# A nanobody against an HTH domain-containing protein from Cyanobium usitatum

The target was an HTH domain-containing protein from Cyanobium usitatum: MDFRKLCSALRLLETQGGDARIADAQIIALLMERGPQTYEQLCSHLALSNSAVSRTVQRLSAINRKGKPGFGLVAVERDPREGRRYLALLSQRGRVFLDGIEAS

The starting nanobody, numbered sequentially along its chain: QVQLQESGGGLVQPGGSLRLSCAASGSNSNFDLMGWYRQAPGKQREQVATIFSTGVTNYADSVKGRFTISRDNAKNTVYLQMNSLKPEDTAVYYCNAKRASVRGGSTESWGQGTQVTVSS

Modelled complex:
Amino acid sequence: MDFRKLCSALRLLETQGGDARIADAQIIALLMERGPQTYEQLCSHLALSNSAVSRTVQRLSAINRKGKPGFGLVAVERDPREGRRYLALLSQRGRVFLDGIEAS
Amino acid sequence: QVQLQESGGGLVQPGGSLRLSCAASGSNSNFDLMGWYRQAPGKQREQVATIFSTGVTNYADSVKGRFTISRDNAKNTVYLQMNSLKPEDTAVYYCNAKRASVRGGSTESWGQGTQVTVSS
């Protein structure tokens, strides 16, 4: 994992004003580095359990599993090649905030 | 539609100070991110400073310690205090404001710019 991507992920989480967890930064940094990832890919690359990935992606999404606002930094889309599988990726909101903390 | 109006630019000697202001007017102007960018002749526009609605700030390395960004969320206004100005700070300074949507496109607005000239 690129150190600069991890630092950017931590800065991005800081802009949101909430409590960040280690897995939040790991997932954001990986999505910044590699683009869209399946949940299986996130588990493999980060050595996280399926439940840890699922909870973290929901926290980073627009609406968490309780229907309350999440960070809104990650979006989930169906994989166009495999409709039962989902891809996590940086949301458009996440990219706008990232632009605000990096040189253009 | 939102309009951004910059003020506070001008001519100043090296070592001097200026304070830029940018007021947002128009419908629904609750922005997630506001900031200042600058463009010198023959150069690409560069980020100078940004401030998030949470109060988090970010600065270009070339201005850290000399410039301070702040915002008044109630007035939808962002400020740039520029101290210890150098000739290389000479540029047109543009205000920018963004509201990011998680489901669609973001809204971005630019001001028309205000000239800052630092010269002996």

Every structure and binding effect here came from prediction, so each is a plausible guess rather than a measurement.

## Asn58Ser

We begin in the binder's CDR2, where Asn58Ser ranked better than the starting design. Asparagine had hydrogen-bonded to the target's Arg11 and Ile101 backbone. Serine kept only the backbone bond, while the binder's framework residue Gln47 gained one to the backbone of target Gly100. Perhaps the shorter side chain let the binder settle closer. This mutant became the running best.

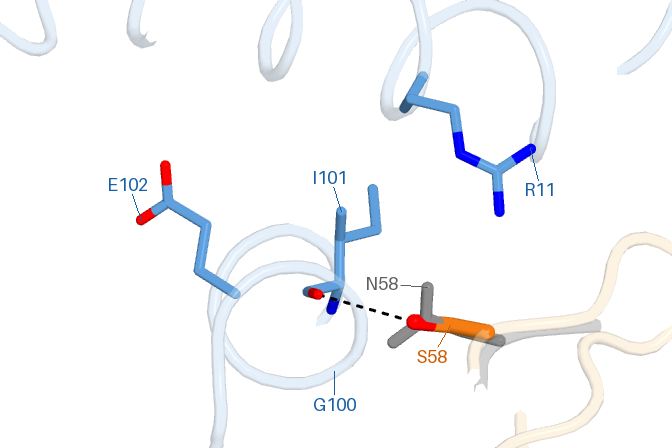
Asn58Ser near target Arg11, Gly100 and Ile101, with the old side chain gray, the new one orange and the target blue. Throughout, dashed lines are the polar contacts of just the one model drawn; some don't hold up in repeat predictions, and the text doesn't count them.

## Ala100Leu and Ser106Arg

With Ala100Leu and Ser106Arg in CDR3, predicted binding was far weaker. Alanine had nestled against the target's Arg93, Val96 and Phe97, and serine had grazed its Gln92 and Val96. The mutant could not be placed reliably. Crowding by leucine or repulsion between arginines might explain that.

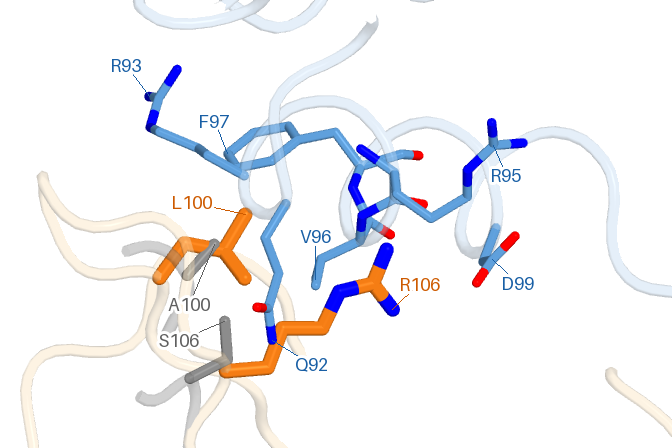
Ala100Leu and Ser106Arg with target Gln92, Arg93, Val96 and Phe97.

## Leu33Ile

Leu33Ile, in CDR1, left computed binding about level. Leucine had only brushed the target's Val96 and Gly100, whereas isoleucine rested against its Val96 and Phe97. So closer hydrophobic contact did not automatically pay, and leucine stayed.

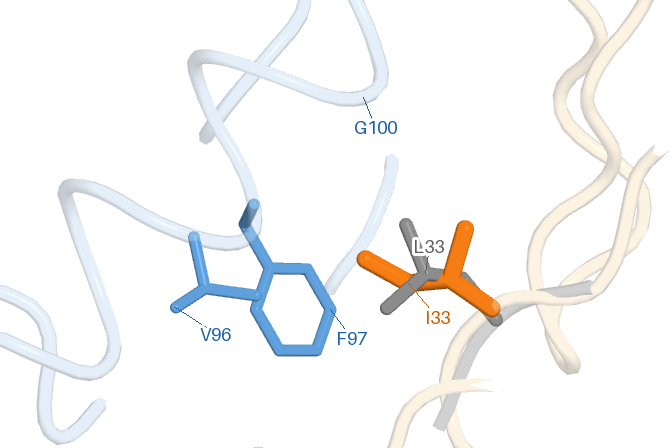
Leu33Ile beside target Val96, Phe97 and Gly100.

## Val56Gln

Back in CDR2, Val56Gln ranked far worse. Valine had lain against the target's helical Glu14 and Thr15, and with glutamine no dependable binding mode emerged. This mutation came alone, so we can infer that the spot prefers a compact, nonpolar side chain.

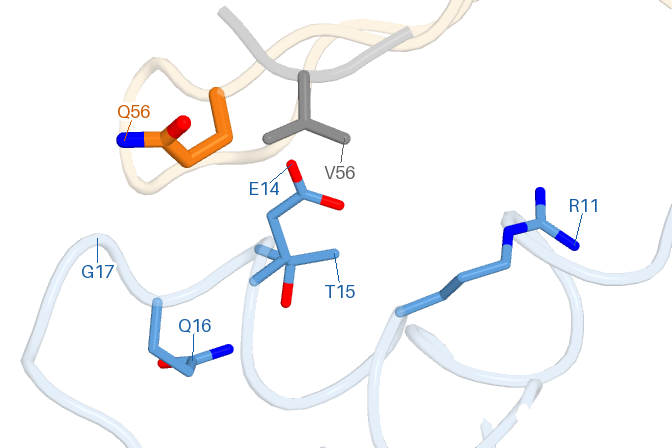
Val56Gln next to target Glu14 and Thr15.

## Thr54Phe and Val56Gly

The modelled interface deteriorated sharply with Thr54Phe and Val56Gly. The binder's Thr54 had hydrogen-bonded to the backbone of target Thr15 and touched Thr15 and Gln16. Phenylalanine has no hydroxyl for that bond, and glycine removed the neighbouring valine's side chain. Either loss could explain why the complex became uncertain.

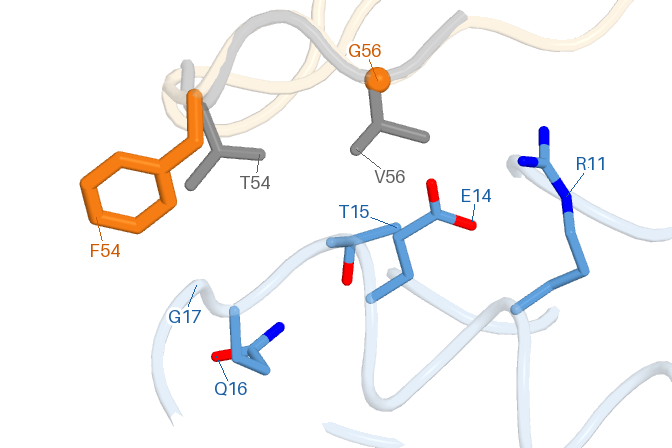
Thr54Phe and Val56Gly with target Glu14, Thr15 and Gln16.

## Val56Thr and Ser58Gly

Val56Thr with Ser58Gly sent computed binding steeply down, leaving no trustworthy arrangement. Threonine is shaped much like valine, but would bring a hydroxyl to the target's Glu14 and Thr15. Glycine gave up the side chain that had bonded to the target's Ile101 backbone. We cannot separate those costs.

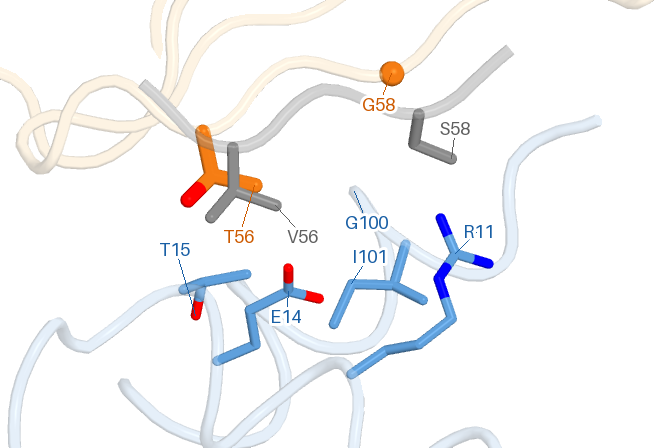
Val56Thr and Ser58Gly among target Glu14, Thr15 and Ile101.

## Ser101Asp and Arg103Tyr

Ser101Asp and Arg103Tyr, both in CDR3, were predicted to boost binding. Arginine had found no lasting partner, but tyrosine lay against the target's loop residues Ala62 and Ile63, a natural surface for an aromatic ring. Aspartate, like serine, only skimmed target Arg93, although the pair's more negative charge may have suited that neighbourhood. Neither earned separate credit, and both joined the running best.

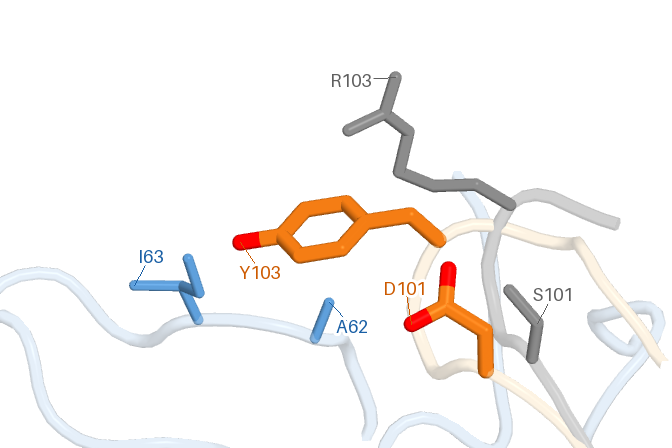
Ser101Asp and Arg103Tyr with target Ala62 and Ile63.

## Val56Ser and Val102Trp

Predicted binding became much weaker with Val56Ser and Val102Trp, and the binder's position was left in doubt. Serine put a small polar group where valine had covered target Glu14 and Thr15. In CDR3, tryptophan may have been too large for valine's place against target Ala62 and Arg93.

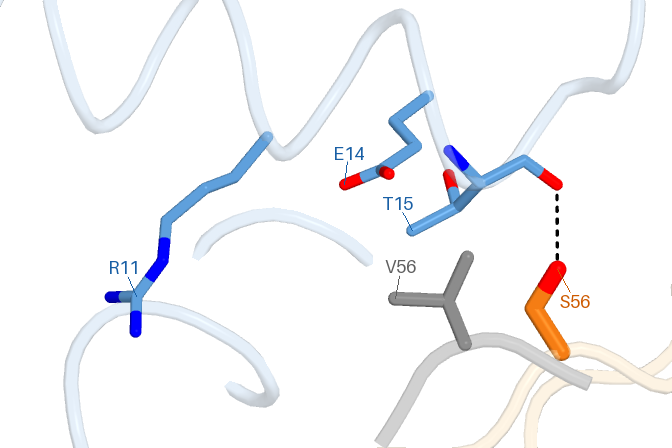
Val56Ser near target Arg11, Glu14 and Thr15.

## Phe52Leu and Ala100Ile

The mutant carrying Phe52Leu and Ala100Ile ranked far below the running best. The CDR2 phenylalanine had bridged the target's Thr15, Phe97, Gly100 and Ile101. Alanine had touched target Arg93 and Val96, with its backbone hydrogen-bonded to that arginine. No convincing complex formed, perhaps because leucine filled too little space, or isoleucine too much.

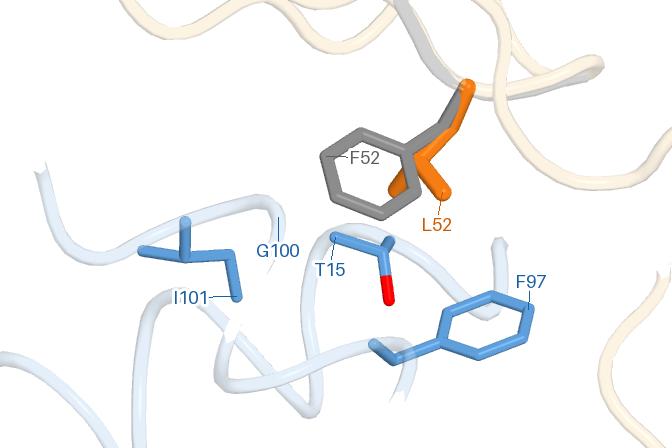
Phe52Leu with target Thr15, Phe97, Gly100 and Ile101.

## Leu33Asn and Ala100Leu

Leu33Asn together with Ala100Leu was predicted to diminish binding greatly, and the docking became unreliable. Asparagine brought a polar group near the target's Val96 and Gly100. Leucine again added bulk where alanine had fitted against target Arg93 and Val96, making crowding a recurring suspect.

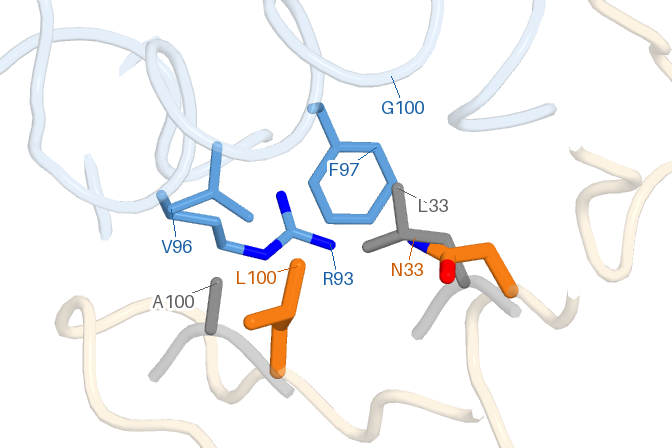
Leu33Asn and Ala100Leu beside target Arg93, Val96, Phe97 and Gly100.

## Phe52Trp and Thr54Leu

With Phe52Trp and Thr54Leu, the modelled interface deteriorated severely and had no well-defined geometry. Tryptophan kept an aromatic ring but may have overfilled the space between target Thr15 and Phe97. Leucine, meanwhile, could not supply threonine's hydrogen bond to the target's Thr15 backbone.

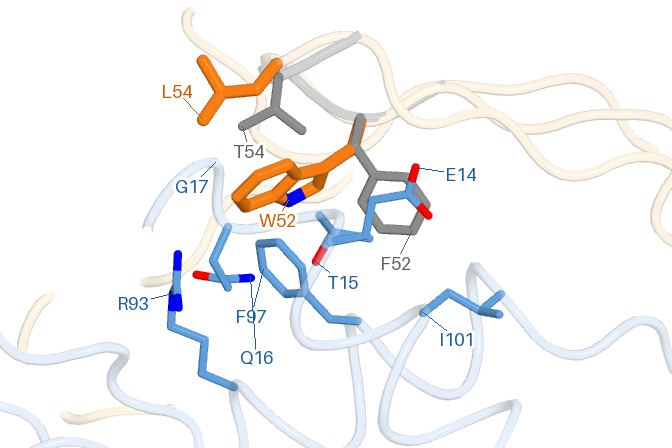
Phe52Trp and Thr54Leu with target Thr15, Gln16, Phe97 and Ile101.

## Leu33Gln and Phe52Leu

Computed binding dropped a long way for Leu33Gln with Phe52Leu. The ring that had spanned the target's Thr15, Phe97 and Ile101 was gone, and a polar side chain replaced the leucine near its Val96. Both changes plausibly eroded hydrophobic contact, but without a credible complex the blame stayed shared.

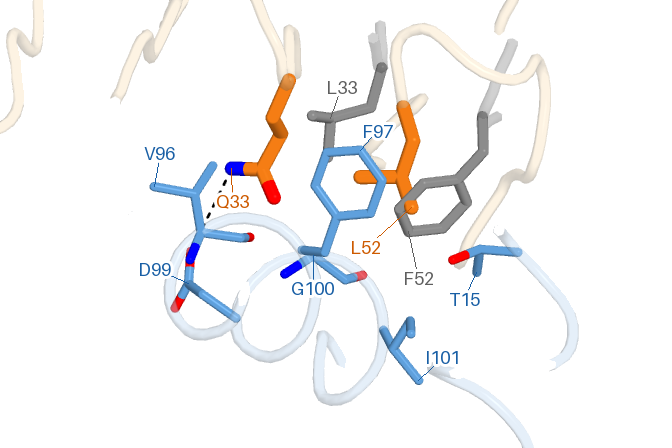
Leu33Gln and Phe52Leu near target Thr15, Val96, Phe97 and Ile101.

## Lys98Val

Lys98Val, alone in CDR3, ranked far worse and gave no reliable placement. Lysine had leaned on the target's Val96. You might expect valine to suit that partner, but lysine's long hydrocarbon stem may have provided reach that valine lacks. The contact alone did not explain so large a drop.

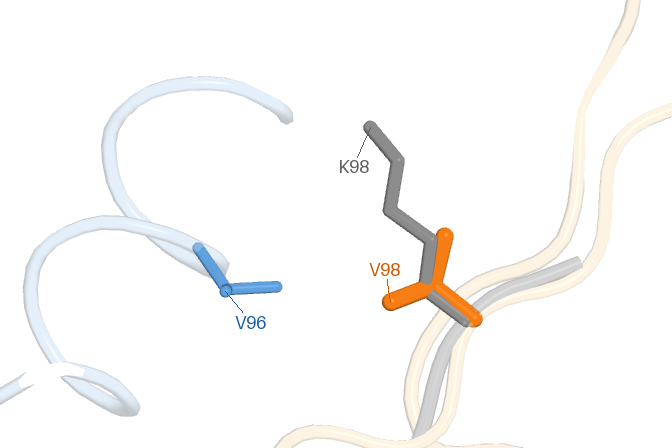
Lys98Val beside target Val96.

## Ala100Leu and Gly104Leu

Ala100Leu with Gly104Leu made predicted binding much weaker, and the complex was again unresolved. Alanine had sat tight against target Arg93 and Val96, while glycine had just reached target Gln92. Leucines might have crowded that helix or distorted CDR3. Every mutant enlarging the binder's Ala100 had fared badly, though always with a second mutation.

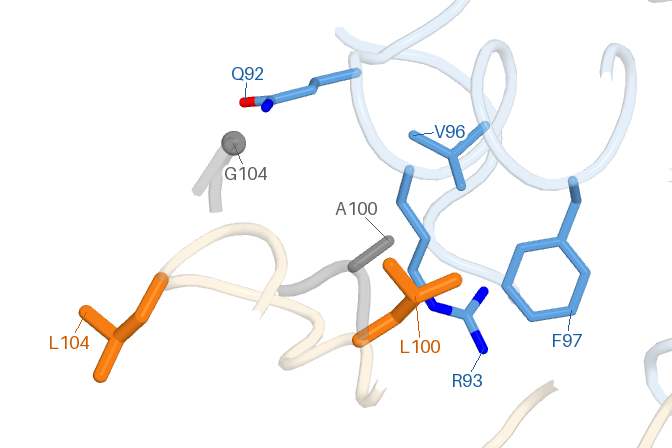
Ala100Leu and Gly104Leu with target Gln92, Arg93, Val96 and Phe97.

## Tyr59His and Ser106Ile

The modelled interface improved with Tyr59His and Ser106Ile. In CDR2, histidine made glancing contact with target Ala103, where tyrosine had had no consistent partner. Isoleucine turned serine's light touch on target Gln92 and Val96 into real packing, as suits a nonpolar side chain beside valine. Elsewhere, the binder's Gln47 gained a hydrogen bond to the target's Asp99 backbone, and its Ala100 lost contact with target Val96. Isoleucine seemed the likelier contributor but was not tested alone. Both mutations entered the running best.

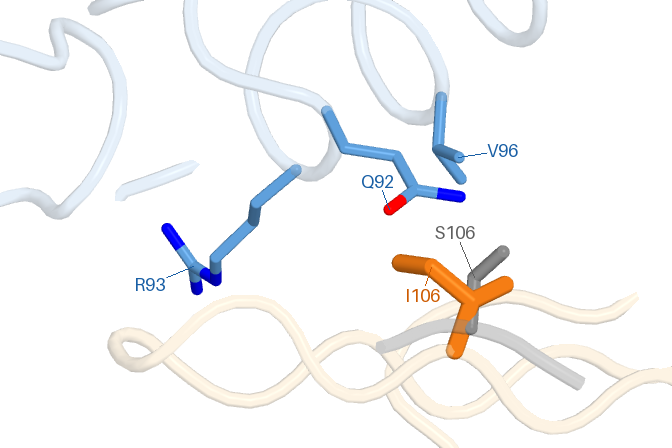
Ser106Ile with target Gln92, Arg93 and Val96.

## Val102Ile

Val102Ile ranked about the same as the running best. Valine had by now been resting on the target's Gly72 and Arg93, and isoleucine kept Arg93 while trading Gly72 for Pro69. Apparently there was room for a little more bulk but no reward, so valine stayed.

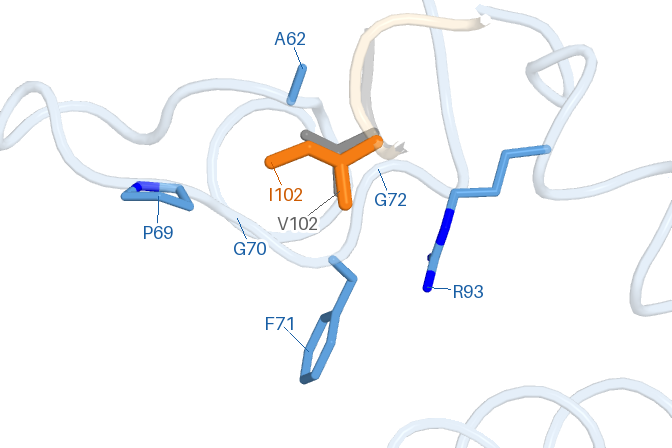
Val102Ile among target Pro69, Gly72 and Arg93.

## Gly105Leu

Predicted binding hardly moved with Gly105Leu in CDR3. Neither glycine nor leucine made lasting contact with the target, so the added hydrophobic surface had no partner. The binder's Thr54 picked up contact with target Gln16, to no evident benefit, and the mutation was not kept.

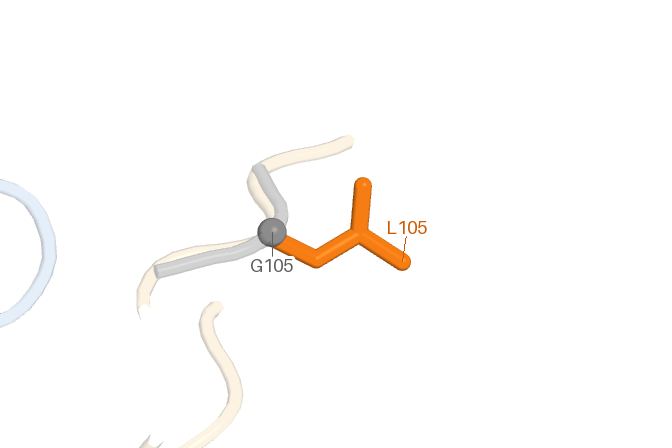
Gly105Leu, with no target residue close enough to be drawn.

## The resulting design

The best design overall carried Asn58Ser, Tyr59His, Ser101Asp, Arg103Tyr and Ser106Ile. It ranked far better than the start, although its predicted interface was only moderately confident.

Its sequence: QVQLQESGGGLVQPGGSLRLSCAASGSNSNFDLMGWYRQAPGKQREQVATIFSTGVTSHADSVKGRFTISRDNAKNTVYLQMNSLKPEDTAVYYCNAKRADVYGGITESWGQGTQVTVSS

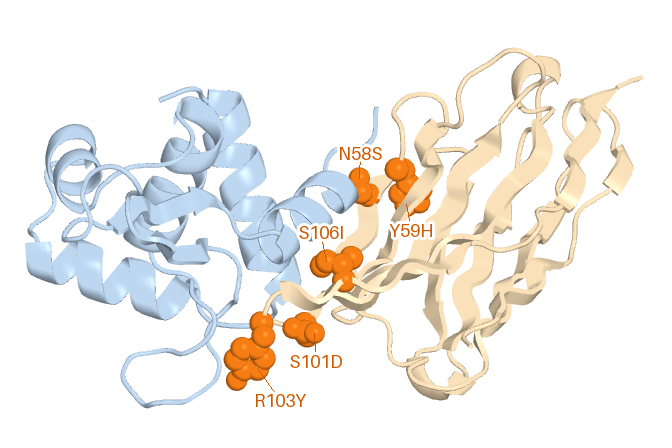
The whole final complex, with the target pale blue, the binder pale orange and side chains that differ from the start as orange spheres.

## What this target wants

So what did the predictions favor? At the centre, they favored the binder's Phe52 bridging target Thr15, Phe97 and Ile101, with compact, nonpolar Val56 against target Glu14 and Thr15. Around these, the binder's polar Gln47, Thr50, Thr54 and Ser58 hydrogen-bonded to the target's backbone at Asp99, Gly100, Thr15 and Ile101.

In CDR3, they favored long Lys98 against target Val96, tiny Ala100 against target Arg93 and Phe97, and valine or isoleucine at binder position 102. The CDR3 gains came in mutants that put tyrosine at 103 on target Ala62 and Ile63, and isoleucine at 106 on target Gln92 and Val96.

The clearest things to avoid were glutamine at binder position 56 and valine at 98. On evidence from paired mutations only, the predictions also discouraged replacing the binder's Phe52 or Thr54, enlarging its Ala100, making its Leu33 polar, and placing tryptophan at 102, leucine at 104 or arginine at 106. They favored preserving the snug centre and adding well-matched contacts at its edges.